Edits to an antibody Fv against a Kerstersia periplasmic divalent cation tolerance protein

Target, the periplasmic divalent cation tolerance protein or one domain of it: MTTLPPDCELLLSTFPDLALAQAVADELVLGGFAACVQIGAPVHSTYSWEGKLEHATEYPLQAKLSQAQRAGAIATIQRHHPYAVPEIICLPISAGLPAYLEWITACSTPAPAGPQA

Starting Fv: VH: EVQLQESGPSLVKPSQTLSLTCSVTGDSVTSSIWSWIRKFPGNKLEYMGYILSSGGTSYHPSLKSRISITRDTSKNQYYLQLNSVTTEDTATYYCARFLLEYWGQGTSVTVSS VL: DIVLTQSPATLSVTPGDSVSLSCRASQSVDFSLHWYQQKSHESPRLLIKYASQLVSGIPSRFSGSGSGTDFTLSINSVETEDFGMYFCQQLDSSGYTFGGGTKLEIK

The site centered on a target helix carrying Leu18, Ala19, Leu20, Gln22, Ala23, Asp26, Glu27, Leu30 and Gly31. Around it lay loop residues Pro16, Asp17, Pro42 and Pro82, strand residues Ala56, Thr57 and Tyr59, and helical Arg79 and His80. The heavy chain initially covered Leu20 through Leu30 and reached Arg79 and His80, while the light chain met Pro16 through Ala19 and Thr57.

All structures and outcomes were computed, and none was measured in an experiment. Residues are numbered sequentially along each chain. Each step was made from, and compared with, the best design so far, called the parent.

Step 1, light-chain F31Q in CDR-L1, came out ahead in the prediction. Phe31 had only grazed target Thr57, whereas Gln31 hydrogen-bonded to that residue's backbone. An amide able to pair with exposed strand backbone probably suited this spot better than a ring with little to lie against. The edit was carried forward.

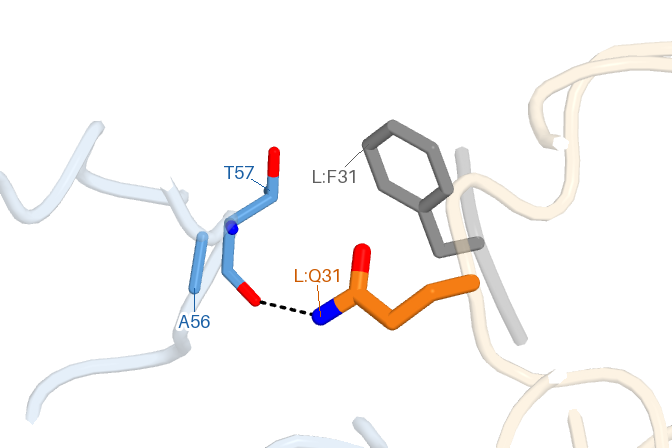
Light-chain F31Q beside target Ala56 and Thr57, with the old side chain gray, the new one orange and target residues blue. These views use one predicted model apiece and draw its polar contacts as dashes; the text goes by what most predictions agree on, which may be fewer bonds.

Step 2, heavy-chain S54V in CDR-H2, was computed to be favorable. Ser54 had made both a backbone and a side-chain hydrogen bond to target Glu27 and rested against Leu30. Val54 kept the backbone bond and packed against Glu27, Leu30 and Gly31, while light-chain Gln31 settled against Thr57. Covering this largely nonpolar end of the helix was apparently worth more than the hydroxyl's bond. Val54 joined the parent.

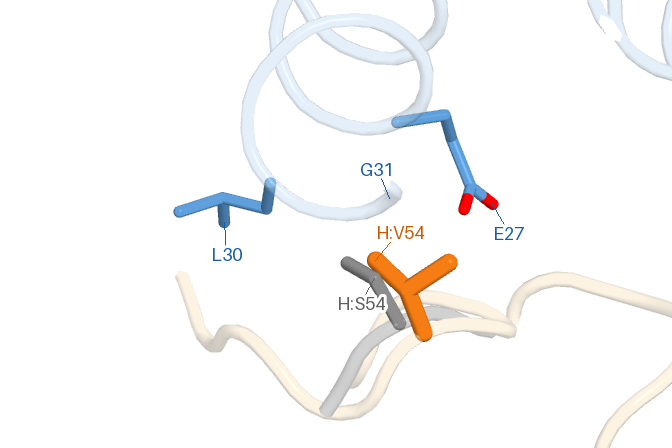
Heavy-chain S54V with target Glu27, Leu30 and Gly31.

Step 3, heavy-chain S53N + light-chain S93T, ranked far lower. In CDR-H2, Asn53 retained the backbone hydrogen bond to target Glu27 but replaced serine's side-chain bond with simple packing. In CDR-L3, Thr93 lay against target Leu18 as serine had. The lost bond was the likelier cause, although the two edits were not separated.

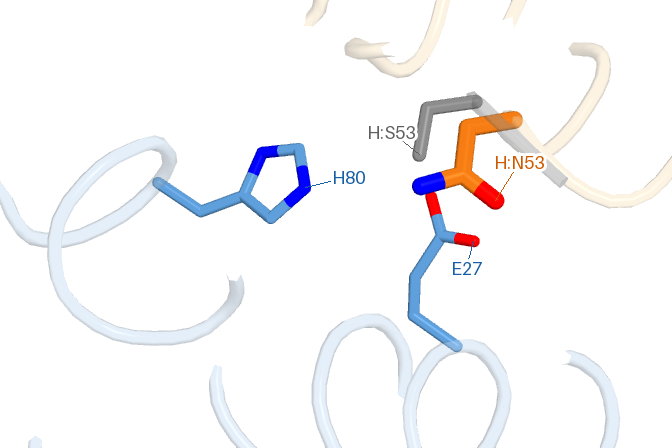
Heavy-chain S53N with target Glu27 and His80.

Step 4, heavy-chain L52Y in CDR-H2, had a large negative predicted effect. Tyr52 kept leucine's contacts with target Ala23, Asp26 and Glu27, reached Leu30 and hydrogen-bonded to Asp26. Light-chain Ser32 also gained a bond to the target Pro16 backbone. However, heavy-chain Val54 lost its backbone bond and packing with Glu27, and heavy-chain Tyr50 left Ala23. The larger ring seemed to make its contacts by displacing its neighbors.

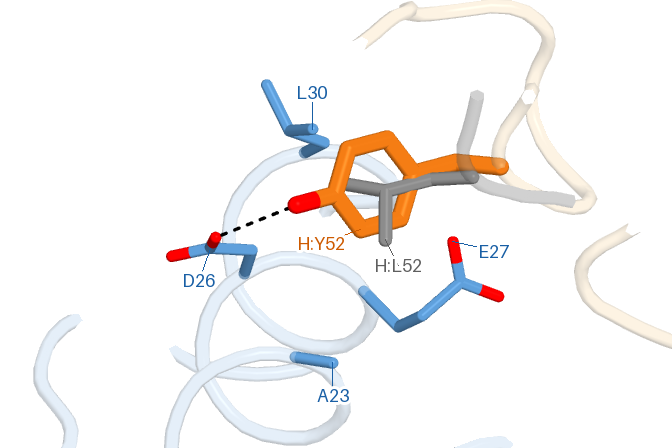
Heavy-chain L52Y with target Ala23, Asp26, Glu27 and Leu30.

Step 5, light-chain Y50T in CDR-L2, was markedly inferior by the score. The tyrosine had lain against target Pro16, Asp17 and Pro82 and hydrogen-bonded to Asp17, while threonine only brushed Pro16. Packing of heavy-chain Tyr50 on Ala23 and light-chain Gln31 on Thr57 also disappeared. Aromatic rings pack well against prolines, and threonine was probably too short to supply either that surface or a suitably placed hydroxyl.

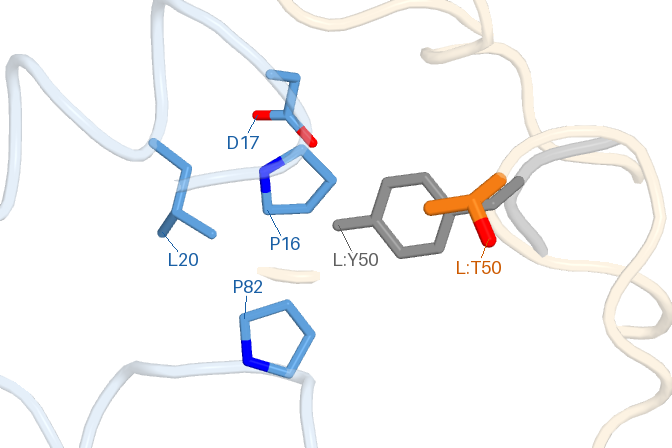
Light-chain Y50T with target Pro16, Asp17, Leu20 and Pro82.

Step 6, light-chain D30E + S32N in CDR-L1, came out behind in the prediction. Glu30 touched target Thr57 just as aspartate had. Asn32 sat against target Asp17 without serine's hydrogen bond, and heavy-chain Val54 lost contact with Leu30. A short hydroxyl may have fitted the carboxylate better than an amide, but neither edit was tested alone.

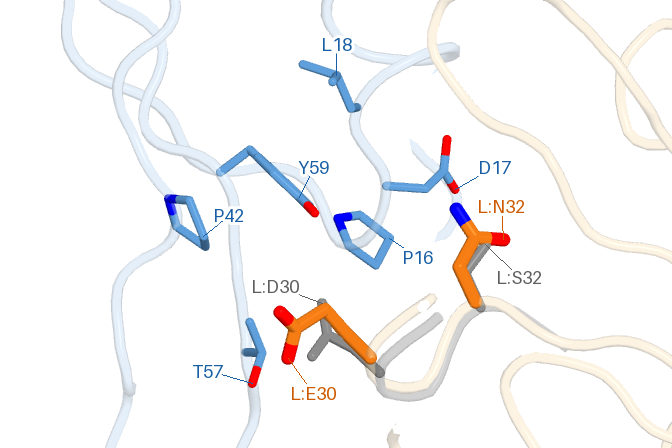
Light-chain D30E + S32N near target Pro16, Asp17, Leu18, Pro42, Thr57 and Tyr59.

Step 7, light-chain Y50F + S93D, was computed to be unfavorable. Phe50 stayed against target Pro16 and Asp17 but lost Pro82 and, lacking a hydroxyl, the bond to Asp17. Asp93 gave up serine's packing on target Leu18 and barely reached Ala19, and light-chain Gln31 lost its bond to Thr57. The setback was smaller than with threonine at position 50, consistent with roles for both ring and hydroxyl, though Asp93 may have contributed.

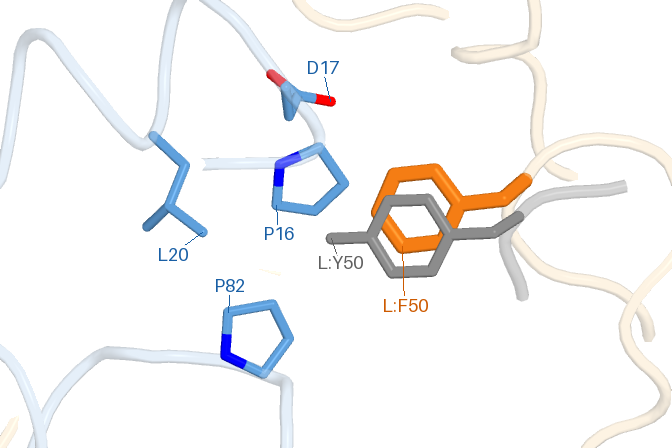
Light-chain Y50F with target Pro16, Asp17, Leu20 and Pro82.

Step 8, heavy-chain S53K, fell far behind the parent in the prediction. Ser53 had held target Glu27 through backbone and side chain, but the lysine variant gave no reliable pose from which to read contacts. Although its charge complements glutamate, lysine may have been too long for a position so close to the helix.

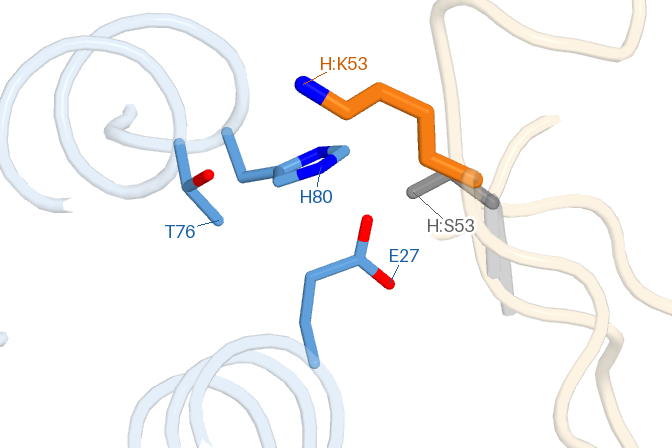
Heavy-chain S53K near target Glu27, Thr76 and His80.

Step 9, heavy-chain F98W in CDR-H3, ranked much lower. Tryptophan packed against target Leu20 and Ala23, as phenylalanine had, and heavy-chain Leu99 gained contact with Pro82. Yet heavy-chain Tyr50 lost Ala23, and light-chain Gln31 lost both its bond and its packing with Thr57. The bulkier ring plausibly shifted how the whole Fv sat on the target.

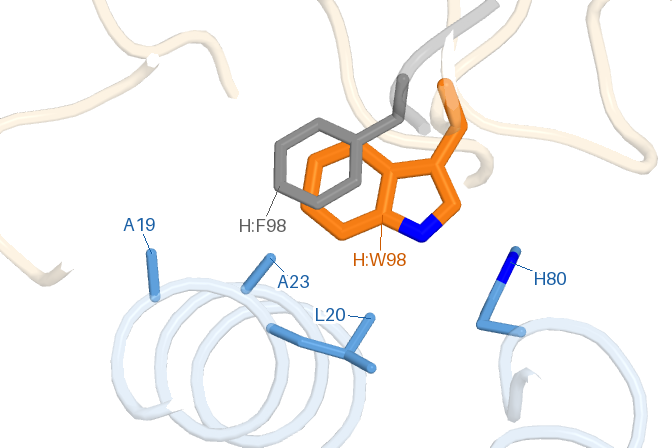
Heavy-chain F98W with target Ala19, Leu20, Ala23 and His80.

Step 10, light-chain S94V + Y96I in CDR-L3, was superior by the score. Neither original residue had touched the target consistently. Val94 now packed against target Gln22 and Ile96 against Ala19. Heavy-chain Phe98 also reached Ala19, and light-chain Leu91 formed a backbone-to-backbone hydrogen bond with Leu18. The branched aliphatic side chains seemed to seat the loop more closely on the start of the helix. Their individual shares were unknown, and both were carried forward.

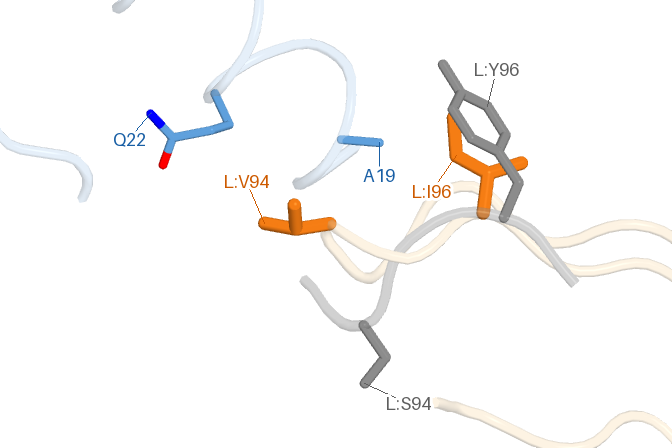
Light-chain S94V + Y96I with target Ala19 and Gln22, the old binder laid onto the new pose.

Step 11, heavy-chain F98H, was computed to be strongly unfavorable. Phenylalanine now covered target Ala19, Leu20 and Ala23, while histidine made only marginal contact with the latter two. A smaller, more polar ring was probably a poor match for this hydrocarbon patch.

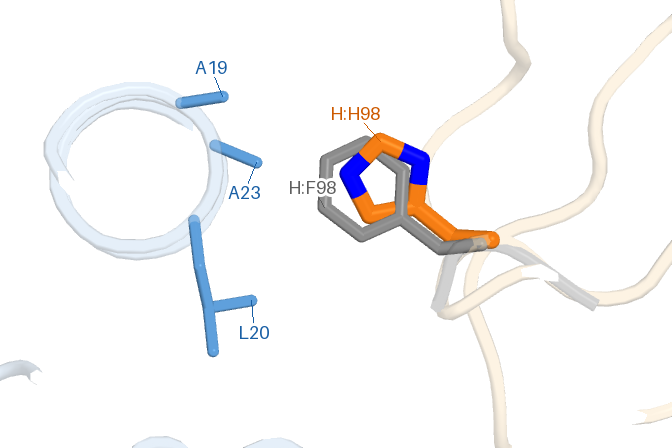
Heavy-chain F98H with target Ala19, Leu20 and Ala23.

Step 12, heavy-chain S31N in CDR-H1, ranked about level with the parent. In the parent, Ser31 only skimmed target Arg79 and His80. Asn31 packed against Arg79 and made a backbone hydrogen bond to it. The added contacts did not explain the neutral result, and serine was retained.

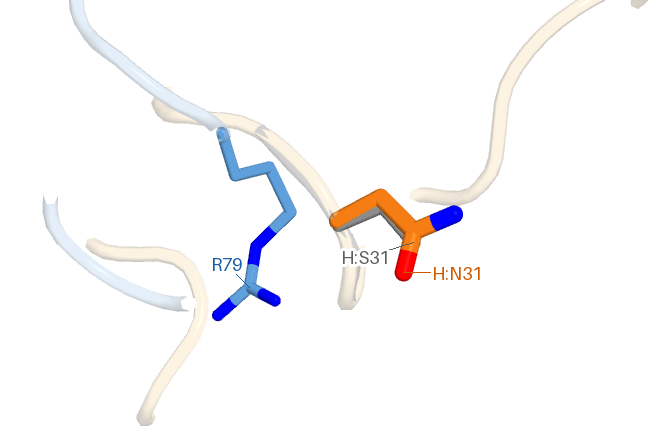
Heavy-chain S31N beside target Arg79.

Step 13, heavy-chain F98Y + light-chain S93A, came out far behind in the prediction. Tyr98 stayed on target Leu20 and Ala23 but traded packing on Ala19 for a hydrogen bond to its backbone. Position 93 went from faint contact with target Leu18 and Ala19 to faint contact with Ala19 alone. Light-chain Leu91 lost its backbone bond to Leu18, and light-chain Ile96 came off Ala19. The added hydroxyl may have intruded where CDR-L3 met the helix, though an effect of Ala93 could not be excluded.

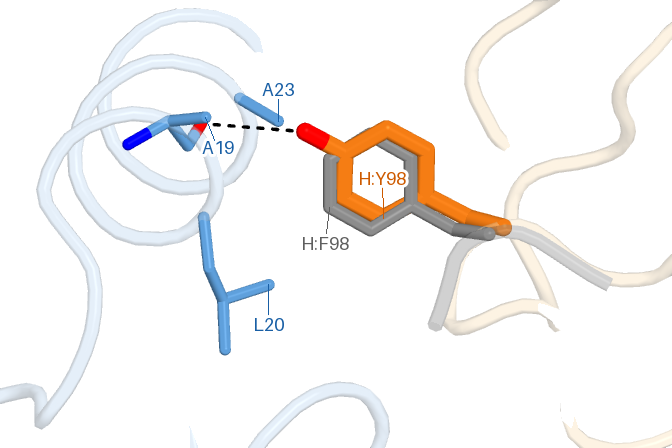
Heavy-chain F98Y with target Ala19, Leu20 and Ala23.

Step 14, heavy-chain S53Y, was greatly inferior by the score. Tyrosine kept the backbone bond to target Glu27 and spread across Glu27, Arg79 and His80, but serine's side-chain bond was gone. The broader packing apparently could not replace a small hydroxyl placed right at the carboxylate.

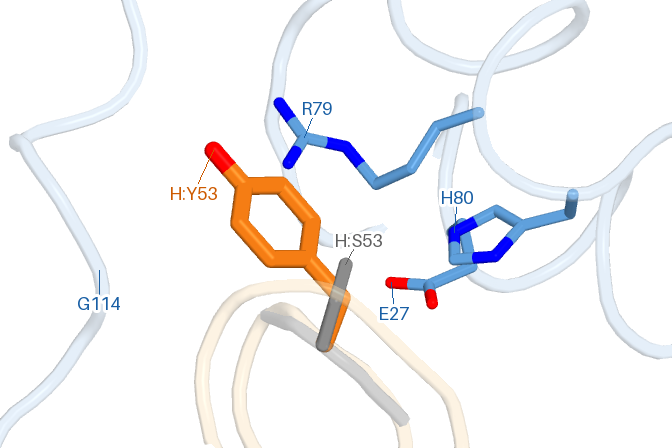
Heavy-chain S53Y with target Glu27, Arg79, His80 and Gly114.

In step 15, heavy-chain L52R, the predicted effect was strongly negative. Leucine had fitted against target Ala23, Asp26 and Glu27, whereas the arginine variant could not be placed with confidence. Together with the tyrosine result, this suggested that a compact side chain mattered more here than a polar partner for the two acids.

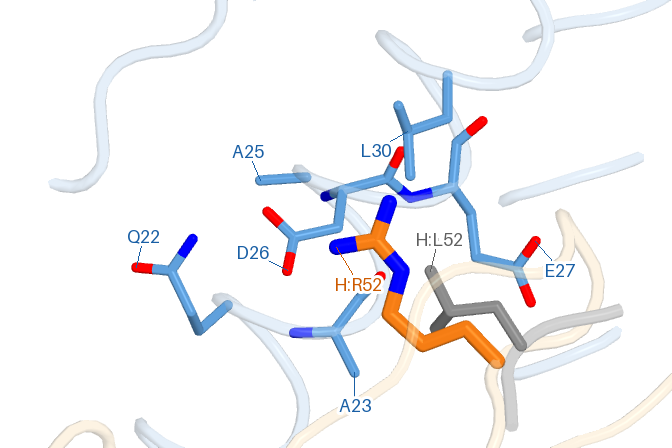
Heavy-chain L52R near target Ala23, Asp26, Glu27 and Leu30, the variant laid onto the parent's pose.

Step 16, heavy-chain I33R + Y50M, ranked far below the parent. Ile33 in CDR-H1 had packed against target Glu27 and His80, and Tyr50 in CDR-H2 against Ala23. No dependable pose emerged for the variant. Exchanging two well-defined shapes for flexible chains, one of them charged, may have disrupted the fit, but the loss could not be assigned to either edit.

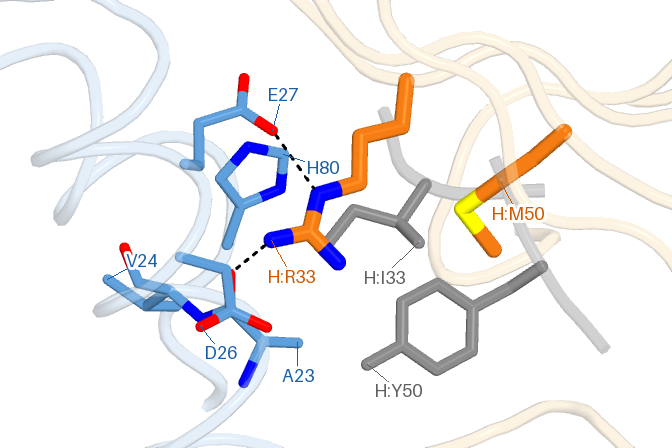
Heavy-chain I33R + Y50M near target Ala23, Val24, Asp26, Glu27 and His80.

Step 17, heavy-chain I33T + S53T, was computed to be highly unfavorable. Thr33 replaced isoleucine's packing on target Glu27 and His80 with hydrogen bonds to both. Thr53 preserved both of serine's bonds to Glu27 and added packing. These contacts offered no clear explanation. Lost nonpolar cover at position 33 or crowding by the extra methyl at position 53 could have been responsible.

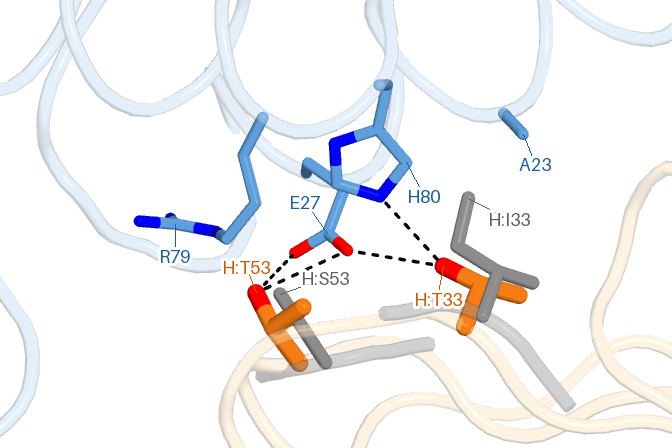
Heavy-chain I33T + S53T with target Ala23, Glu27, Arg79 and His80.

Step 18, heavy-chain I33V + S53N, had a large negative predicted effect. The variant's pose was too uncertain to show what became of Ile33's packing on target Glu27 and His80 or Ser53's bonds to Glu27. Asn53 had also featured in the setback of step 3, which made it a suspect, although the shorter valine may have added to the loss.

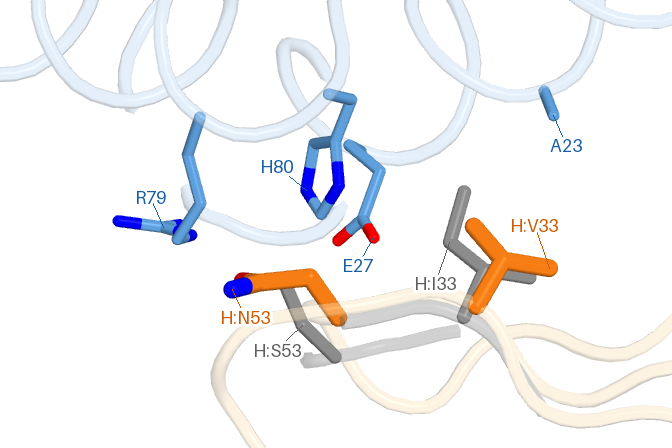
Heavy-chain I33V + S53N near target Ala23, Glu27, Arg79 and His80, the variant laid onto the parent's pose.

The best design overall came from step 10 and carried heavy-chain S54V with light-chain F31Q + S94V + Y96I. It ranked far higher than the starting Fv, and its interface was predicted with confidence.

Final Fv: VH: EVQLQESGPSLVKPSQTLSLTCSVTGDSVTSSIWSWIRKFPGNKLEYMGYILSVGGTSYHPSLKSRISITRDTSKNQYYLQLNSVTTEDTATYYCARFLLEYWGQGTSVTVSS VL: DIVLTQSPATLSVTPGDSVSLSCRASQSVDQSLHWYQQKSHESPRLLIKYASQLVSGIPSRFSGSGSGTDFTLSINSVETEDFGMYFCQQLDSVGITFGGGTKLEIK

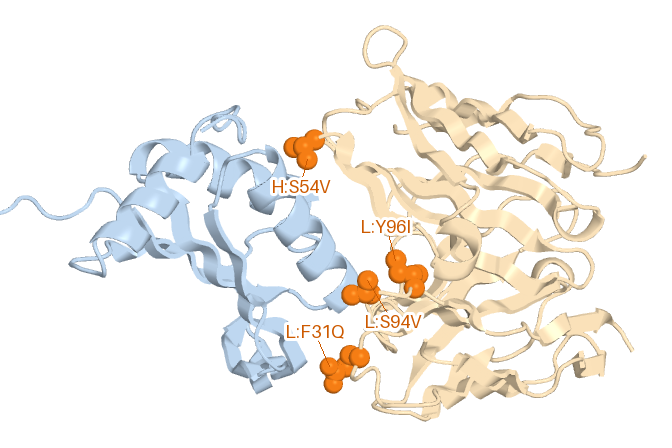
The final complex, with the target pale blue, the binder pale orange and side chains that differ from the start as orange spheres.

Along the target helix, the predictions favored closely fitted nonpolar side chains. Heavy-chain Phe98 covered Ala19, Leu20 and Ala23, supported by heavy-chain Leu99 and Tyr50. Heavy-chain Leu52 and Val54 continued the cover from Ala23 to Gly31, and heavy-chain Ile33 lay against Glu27 and His80. At the other end, light-chain Val94 and Ile96 met Gln22 and Ala19, while light-chain Leu91 paired its backbone with those of Leu18 and Ala19.

The favored polar contacts were specific: a small hydroxyl from heavy-chain Ser53 to target Glu27, hydroxyls from light-chain Ser32 and Tyr50 to Asp17 with the tyrosine ring against Pro16, and an amide from light-chain Gln31 to the Thr57 backbone. Light-chain Asp92 also bonded to target Tyr59 in the final model, though it was never varied.

The predictions argued against larger or more polar rings at heavy-chain position 98, bulkier residues at heavy-chain positions 52 and 53, removal of the ring at light-chain position 50, and long basic side chains facing target Asp26 and Glu27. Every variant that altered heavy-chain Ile33 also ranked far lower, although always with a second edit. New contacts were generally not rewarded when they came at the cost of established ones, and the favorable edits fell at positions that had been loosely engaged or could cover more nonpolar surface.